# Antibody variants against a PIN domain-containing protein

The target is a PIN domain-containing protein from the TACK group: MALLENDTIFAYLNEYDPNHATAERIFQKLEKGDIQVEISSVSLIEMELIYRSEKMEDKLLKHLAAVAALPNVKYIALTPDVAVASVYLRQTLNLTFFDSHYAATALNLDRTIISFDKAYDKVPGLTRIKPDTI

The starting antibody Fv, with each chain numbered sequentially: VH: EVQLVQSGAEVKKPGESLKISCKGSGYDFARYFIGWVRQMPGKGLEWMGDILPLYSFAYYSEKFKVQVTISADKSISTAYLQWSSLKASDTAMYYCARQLTRPIDFFAYWGQGTLVTVSS VL: DIVMTQTPLSLSVTPGQPASISCRSSQSLDYSRLPTELHWYLQKPGQSPQLLIYEVSNRFEGVPDRFSGSGSGTDFTLKISRVEAEDVGVYYCMQTYSLLTTFGQGTKVEIK

Computed backbone of the complex, before any changes:
Amino acid sequence: MALLENDTIFAYLNEYDPNHATAERIFQKLEKGDIQVEISSVSLIEMELIYRSEKMEDKLLKHLAAVAALPNVKYIALTPDVAVASVYLRQTLNLTFFDSHYAATALNLDRTIISFDKAYDKVPGLTRIKPDTI
Amino acid sequence: EVQLVQSGAEVKKPGESLKISCKGSGYDFARYFIGWVRQMPGKGLEWMGDILPLYSFAYYSEKFKVQVTISADKSISTAYLQWSSLKASDTAMYYCARQLTRPIDFFAYWGQGTLVTVSS
Amino acid sequence: DIVMTQTPLSLSVTPGQPASISCRSSQSLDYSRLPTELHWYLQKPGQSPQLLIYEVSNRFEGVPDRFSGSGSGTDFTLKISRVEAEDVGVYYCMQTYSLLTTFGQGTKVEIK
């Protein structure tokens, strides 16, 4: 069971995203139960920050509730151990703030992450699954 | 398949209470917003409000928020629209509708409507 | 509230001819990272409303390709390339940009 990165969720939500068609297919499979994924609770916080910064706050509650209600998803709460690991990964691998949290979370689980972002390829012990192979 | 089945037509007098229902089937009822839409005789569509049954989170149009109560009972997959004291001006067709897909919040699936007639 | 203004309010069309309905919002419905929040419905006589077009230009399942939508910002259009007898009814635009959803007044389409 892989960790689903927010980049796939945002590709699904934005029809102008070049990866929208790929993301739409993944979400169709998720709805049907053909796949199951994990989502970090930190992903929901990132979603809130982006909605606020992009002046989309009027959509936040309904979209957040919809993401939280997705079937075949296991939500992963942030733990102190994951928080410590995220700082280490950020400092040593120069990952961005949220990328370091997702990498640390996945390493503490099945060590796999679904993402368009090649930055995860440099994380030792982490396997990135390309969304178009799902 | 997604279905929304509403309770039958009602004939009421001013001052009476009323609770009409919308039963959803073919999907996970608790996890989708259900909206209520009024259509007065010969008039257009008016959004009244919606509810997410899982948490009982309801949003109301300013016009309707003191006039009706929107609620849901997720154990029986049913949403409700309720008046404590009907007025003749409440005579209308009332539709329930469910959003198309997550997280999109527009109405793709509609009930058949409940005609409410309030007259003395 | 976001006011949605439709023109015309009534339209008589010869069968097989095109029809065009305009919808104008009191403010932009565009988001930077989300689809534009404008949708079209048809209410046929004696029926519940049915979704035609969502997010400006996407046809809902089973909607014929003679229906198309376009626009951005505050100005949106629904086009029917060749009107058929089954297209009679009232057409509504609706916005979901705001938490407070609103409909246009409706455009009645009739066959003459």
């Amino acid at each position: 069971m892989a960790l689903l990165e927010n980049d796939t969720i945002f590709a699904y939500l934005n029809e102008y995203d070049p990866n929208h068609a790929t993301a739409e297919r993944i979400f169709q499979k998720l709805e049907k139960g053909d796949i199951q994924v994990e989502i970090s609770s930190v992903s929901l916080i990132e979603m809130e920050l982006i909605y606020r910064s992009e002046k989309m706050e009027d959509k936040l509650l309904k979209h957040l509730a919809a993401v939280a209600a997705l079937p075949n998803v296991k939500y992963i709460a942030l733990t102190p151990d994951v928080a410590v690991a995220s700082v280490y990964l950020r400092q040593t691998l120069n990952l961005t703030f949220f990328d370091s949290h997702y990498a640390a979370t996945a390493l503490n689980l099945d060590r796999t992450i679904i993402s368009f972002d090649k930055a995860y390829d440099k994380v030792p012990g982490l396997t990135r699954i390309k969304p178009d192979t799902i | 398949e997604v279905q929304l089945v509403q309770s039958g037509a009602e004939v009421k007098k001013p001052g009476e209470s009323l609770k009409i229902s919308c039963k959803g089937s073919g999907y996970d009822f608790a996890r989708y917003f259900i909206g209520w839409v009024r259509q007065m005789p010969g008039k257009g569509l008016e959004w009244m409000g919606d509810i997410l049954p899982l948490y009982s989170f309801a949003y109301y149009s300013e016009k309707f928020k003191v006039q009706v109560t929107i609620s849901a009972d997720k154990s029986i997959s049913t949403a409700y629209l309720q008046w404590s004291s009907l007025k003749a001006s409440d005579t209308a067709m009332y539709y329930c509708a469910r959003q198309l897909t997550r997280p999109i919040d527009f109405f793709a699936y509609w009930g058949q409507g409940t005609l409410v007639t309030v007259s003395s | 509230d976001i006011v949605m203004t439709q023109t015309p309010l009534s339209l008589s069309v010869t069968p097989g001819q095109p029809a065009s309905i305009s919808c104008r919002s009191s403010q932009s419905l565009d988001y930077s990272r989300l689809p534009t929040e404008l949708h079209w419905y048809l209410q046929k006589p004696g029926q519940s409303p049915q979704l035609l077009i969502y997010e400006v230009s996407n046809r809902f399942e089973g909607v014929p390709d003679r229906f198309s939508g376009s626009g951005s910002g505050t100005d949106f259009t629904l086009k029917i390339s060749r009107v058929e007898a089954e297209d009679v009814g009232v057409y509504y635009c609706m916005q979901t940009y705001s938490l407070l959803t609103t409909f246009g007044q409706g455009t009645k389409v009739e066959i003459k």

All structures and effects on binding described here are computed predictions, not laboratory measurements.

## Round 1: light Tyr97→Lys

Q: Does light Tyr97→Lys impair binding to the target?

A: Yes, predicted binding is impaired. In CDR-L3, the tyrosine only grazes target Asp58 and Lys59. The lysine cannot be placed with confidence, so its contacts offer no explanation. We keep the starting design.

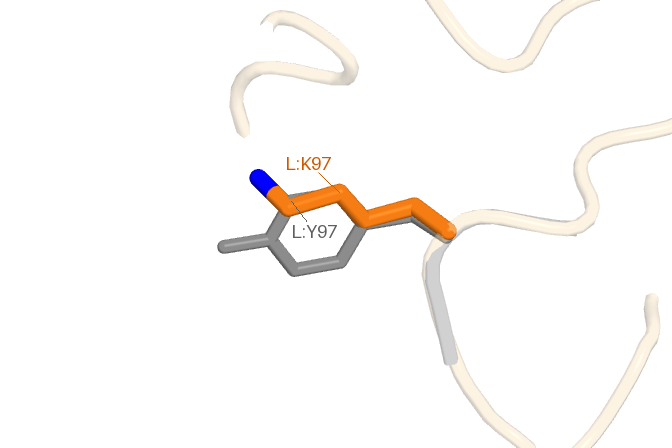
Light Tyr97→Lys, with the old side chain gray and the new one orange; target residues, blue in close-ups, are too distant to appear here. The close-ups each come from a single predicted structure, whose polar contacts are dashed; the discussion ignores those that don't recur across predictions.

## Round 2: heavy Tyr55→Leu

Q: Tell me whether heavy Tyr55→Leu affects binding.

A: It seems to: predicted binding improves greatly, and the edit is carried forward. This CDR-H2 tyrosine has no stable contact, and leucine merely brushes target Ala68. Elsewhere, heavy Arg31 gains packing against target Pro71, and heavy Phe33 and Leu52 against target Ala65, while some light-chain packing disappears. The smaller side chain may let its neighbours settle onto the target helix.

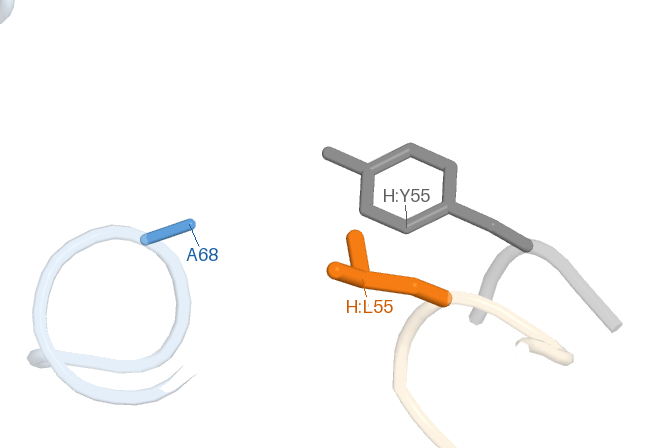
Heavy Tyr55→Leu beside target Ala68.

## Round 3: heavy Pro103→Lys

Q: Does heavy Pro103→Lys leave binding better or worse than in the best design so far?

A: Neither; predicted binding looks about equal. Both residues rest against target Tyr12 and Leu13 from CDR-H3. Lysine adds salt bridges to target Glu15 and Glu24 and a backbone hydrogen bond to His63, but losing proline's rigidity may offset them. Proline stays.

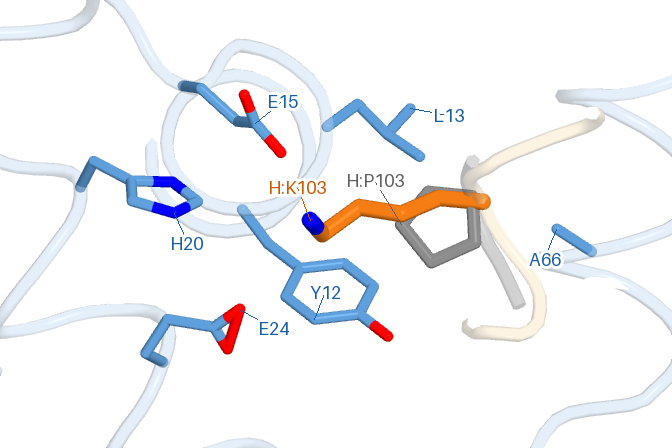
Heavy Pro103→Lys with target Tyr12, Leu13, Glu15 and Glu24.

## Round 4: heavy Asp50→Asn

Q: Does heavy Asp50→Asn impair binding?

A: No; modelled binding is left intact. The CDR-H2 aspartate forms a salt bridge with target Lys62, which neutral asparagine hardly reaches. Heavy Tyr59 also loses its hydrogen bond to that lysine. This bridge appears dispensable, but with nothing gained, we keep aspartate.

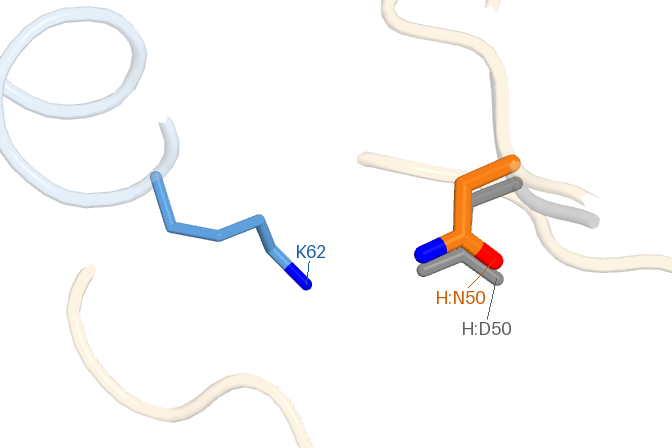
Heavy Asp50→Asn beside target Lys62.

## Round 5: light Leu34→Trp

Q: Tell me whether light Leu34→Trp affects binding.

A: In the prediction, it doesn't appear to. The CDR-L1 leucine already nestles against target Asn14, Met56, Lys59 and His63. Tryptophan also reaches Leu13, but packing is lost between heavy Arg102 and target Ala69, and between light Arg33 and target Glu54. The changes may cancel, and leucine stays.

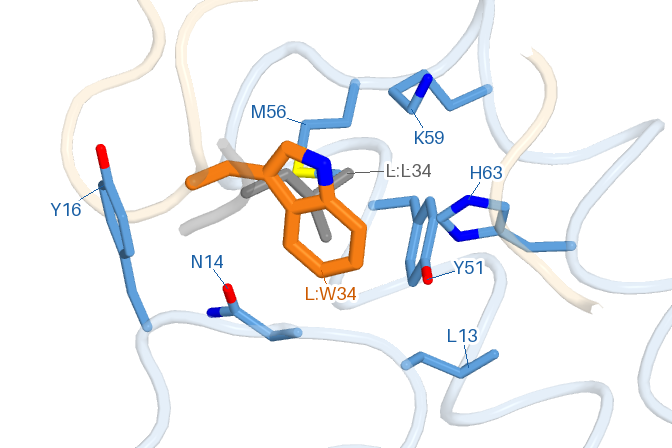
Light Leu34→Trp among target Leu13, Asn14, Met56, Lys59 and His63.

## Round 6: heavy Ile104→Lys + light Tyr97→Arg

Q: Is binding better or worse with heavy Ile104→Lys + light Tyr97→Arg than in the best design so far?

A: Better, as modelled, and both edits are carried forward. In CDR-H3, a glancing contact with target Glu15 becomes a salt bridge. In CDR-L3, the same happens with target Asp58, although light Thr96 loses its backbone hydrogen bond to target Lys59. Matching these acidic residues plausibly helps, but neither edit can be credited alone. Recall that lysine at light 97 fares poorly, so positive charge there is not enough.

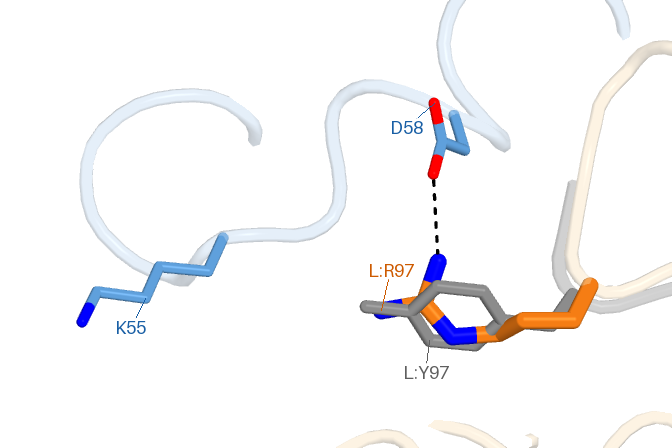
Light Tyr97→Arg with target Lys55 and Asp58.

## Round 7: heavy Arg102→Leu

Q: Does heavy Arg102→Leu impair binding?

A: Yes, predicted binding weakens. The CDR-H3 arginine forms a salt bridge with target Glu31 and lies against Ala66 and Ala69. Leucine contacts only target Ala66 and Leu70, and heavy Arg31 loses a hydrogen bond to the Leu70 backbone. The missing charge pair is a likely cause. We drop the edit.

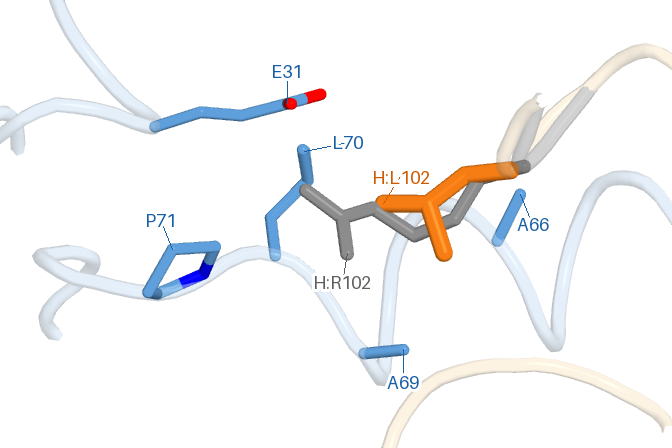
Heavy Arg102→Leu with target Glu31, Ala66, Ala69 and Leu70.

## Round 8: heavy Leu52→Tyr + heavy Asp105→Trp

Q: Tell me whether heavy Leu52→Tyr + heavy Asp105→Trp affects binding.

A: It seems to: predicted binding weakens sharply. In CDR-H2, tyrosine keeps leucine's packing against target Ala65 and adds a hydrogen bond to its backbone. In CDR-H3, tryptophan still contacts target Lys62 but trades aspartate's salt bridge with Lys59 for packing. Heavy Arg31 also loses its hold on target Leu70 and Pro71. Lost charge or added bulk could be responsible, and we cannot divide the blame. Neither edit is kept.

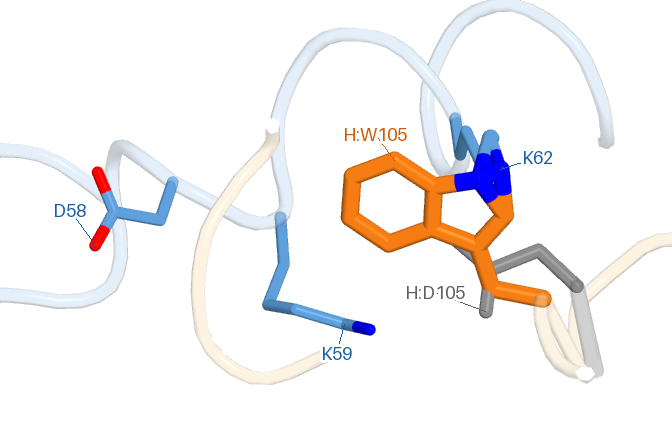
Heavy Asp105→Trp with target Asp58, Lys59 and Lys62.

## Round 9: heavy Arg102→Lys

Q: Tell me whether heavy Arg102→Lys leaves binding better or worse than in the best design so far.

A: Better, by prediction, and lysine is carried forward. Like arginine, it pairs with target Glu31 and lies against Ala66 and Ala69, while heavy Leu54 loses its packing against Ala69. A positive tip on a long hydrocarbon stem suits this site, but the contacts don't explain lysine's advantage.

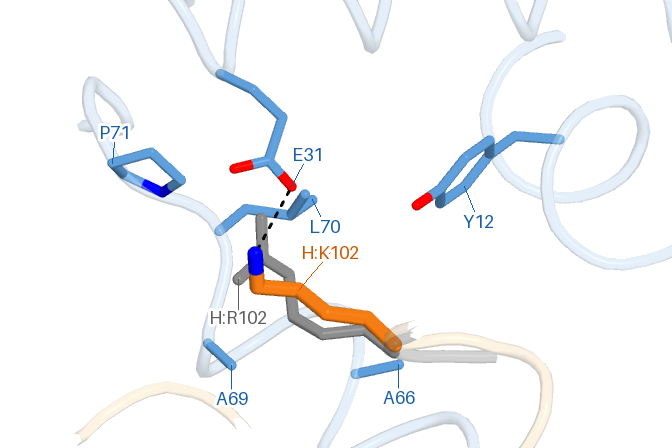
Heavy Arg102→Lys with target Glu31, Ala66 and Ala69.

## Round 10: heavy Leu54→Phe

Q: Does heavy Leu54→Phe impair binding?

A: Yes, computed binding is impaired. The CDR-H2 leucine skims target Ala68 and Ala69, whereas phenylalanine packs against both. Heavy Lys102 even gains a hydrogen bond to the Ala69 backbone. These added contacts don't account for the decline. Leucine stays.

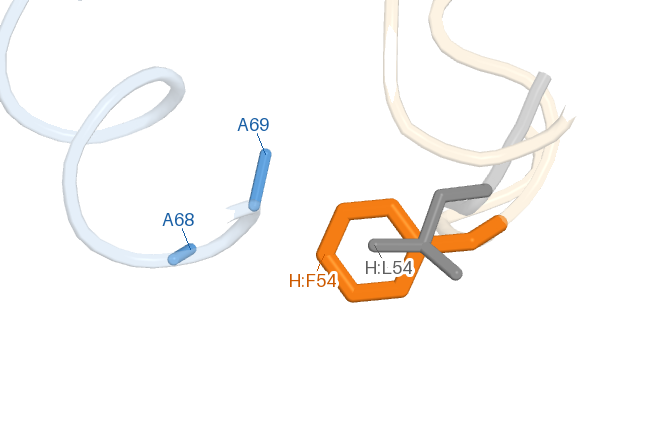
Heavy Leu54→Phe beside target Ala68 and Ala69.

## Round 11: heavy Pro103→Lys + light Glu37→Ser

Q: Tell me whether heavy Pro103→Lys + light Glu37→Ser affects binding.

A: It doesn't appear to; predicted binding is about the same. Lysine keeps proline's packing, again pairs with target Glu15 and Glu24, and hydrogen-bonds to the Tyr12 backbone. In CDR-L1, serine replaces glutamate's salt bridge and packing at target Lys59 with a hydrogen bond. Since the lysine alone changes little in an earlier design, this bridge may be dispensable. We keep neither edit.

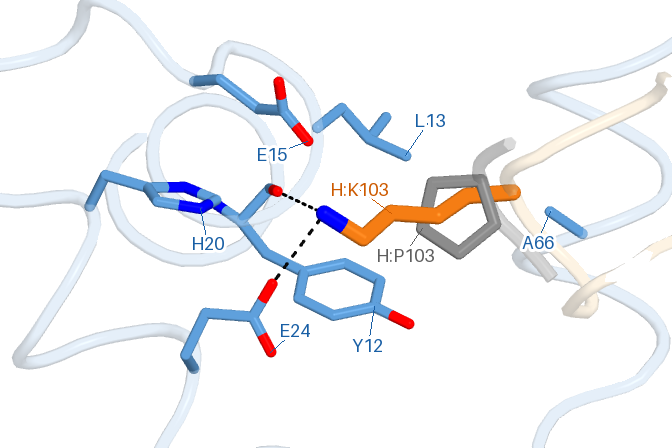
Heavy Pro103→Lys among target Tyr12, Leu13, Glu15 and Glu24.

## Round 12: heavy Lys102→Met

Q: Does heavy Lys102→Met leave binding better or worse than in the best design so far?

A: Worse, as modelled. Methionine retains contact with target Ala66 but loses the Glu31 salt bridge and the Ala69 packing. It is long and flexible like lysine but uncharged, which suggests, as leucine does, that charge matters here. Lysine stays.

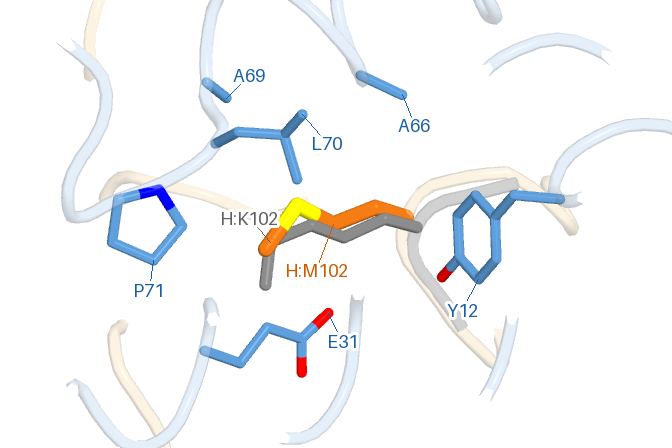
Heavy Lys102→Met with target Glu31, Ala66 and Ala69.

## Round 13: heavy Arg31→Met

Q: Does heavy Arg31→Met impair binding?

A: Yes, predicted binding is severely impaired. This CDR-H1 arginine hydrogen-bonds to the backbone of target Ala69 and rests against Ala69 and Pro71. Methionine keeps only the Ala69 packing. Arginine probably anchors the end of the target helix through a hydrogen bond that methionine's side chain cannot donate. We keep arginine.

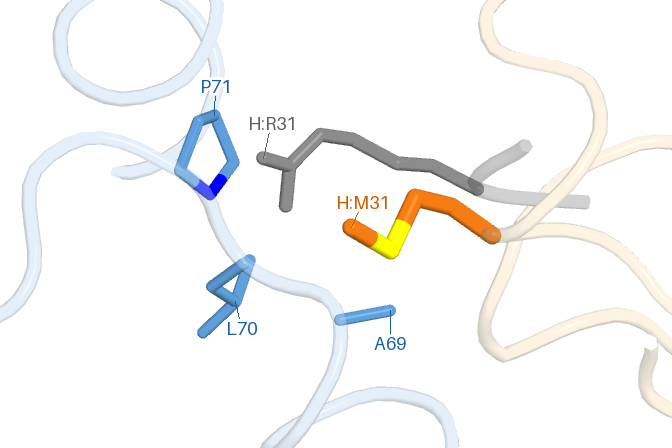
Heavy Arg31→Met beside target Ala69, Leu70 and Pro71.

## Round 14: light Tyr31→Trp

Q: Tell me whether light Tyr31→Trp affects binding.

A: It doesn't appear to change modelled binding. Either ring in CDR-L1 lies against target Met56 and Lys59. Tryptophan also reaches target Asp58, while light Glu37 loses its packing against Lys59. Both aromatics seem to serve, and tyrosine stays.

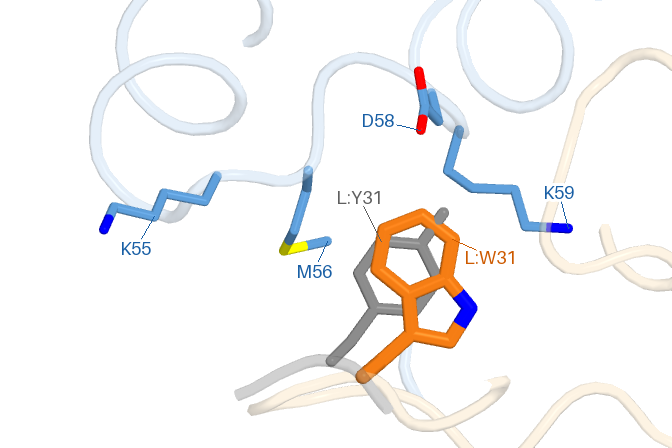
Light Tyr31→Trp with target Met56, Asp58 and Lys59.

## What this target wants from a binder

The best design overall carries heavy Tyr55→Leu + heavy Arg102→Lys + heavy Ile104→Lys + light Tyr97→Arg. Its interface is confidently modelled, and it is predicted to bind far better than the start.

Its sequence: VH: EVQLVQSGAEVKKPGESLKISCKGSGYDFARYFIGWVRQMPGKGLEWMGDILPLLSFAYYSEKFKVQVTISADKSISTAYLQWSSLKASDTAMYYCARQLTKPKDFFAYWGQGTLVTVSS VL: DIVMTQTPLSLSVTPGQPASISCRSSQSLDYSRLPTELHWYLQKPGQSPQLLIYEVSNRFEGVPDRFSGSGSGTDFTLKISRVEAEDVGVYYCMQTRSLLTTFGQGTKVEIK

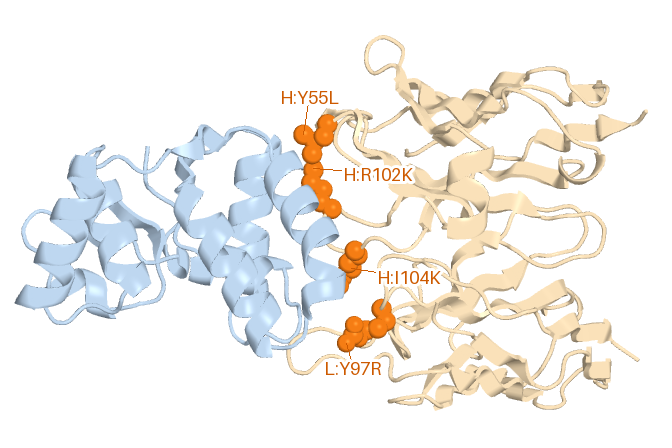
The whole final complex, with the target pale blue, the binder pale orange and side chains that differ from the start as orange spheres.

The predictions favor arginine at heavy 31, holding the target backbone at Ala69, and a positive residue at heavy 102, preferably lysine, facing target Glu31. They favor leucine over tyrosine at heavy 55 and over phenylalanine at heavy 54. Heavy Lys104 and light Arg97, opposite target Glu15 and Asp58, are favored as a pair.

Around target Met56 and Lys59, an aromatic at light 31 and a hydrophobic residue at light 34 supply packing, with no predicted gain from enlarging either. Acidic residues meet target Lys59 and Lys62: heavy Asp50 and light Glu37 appear replaceable, while heavy Asp105 is safer kept, though its role is never isolated.

The predictions argue against hydrophobic replacements at heavy 31 and 102, lysine at light 97, and bulky aromatics at heavy 52 and 105 together. They favor well-placed charges and modest bulk beside the target helix over simply adding contacts.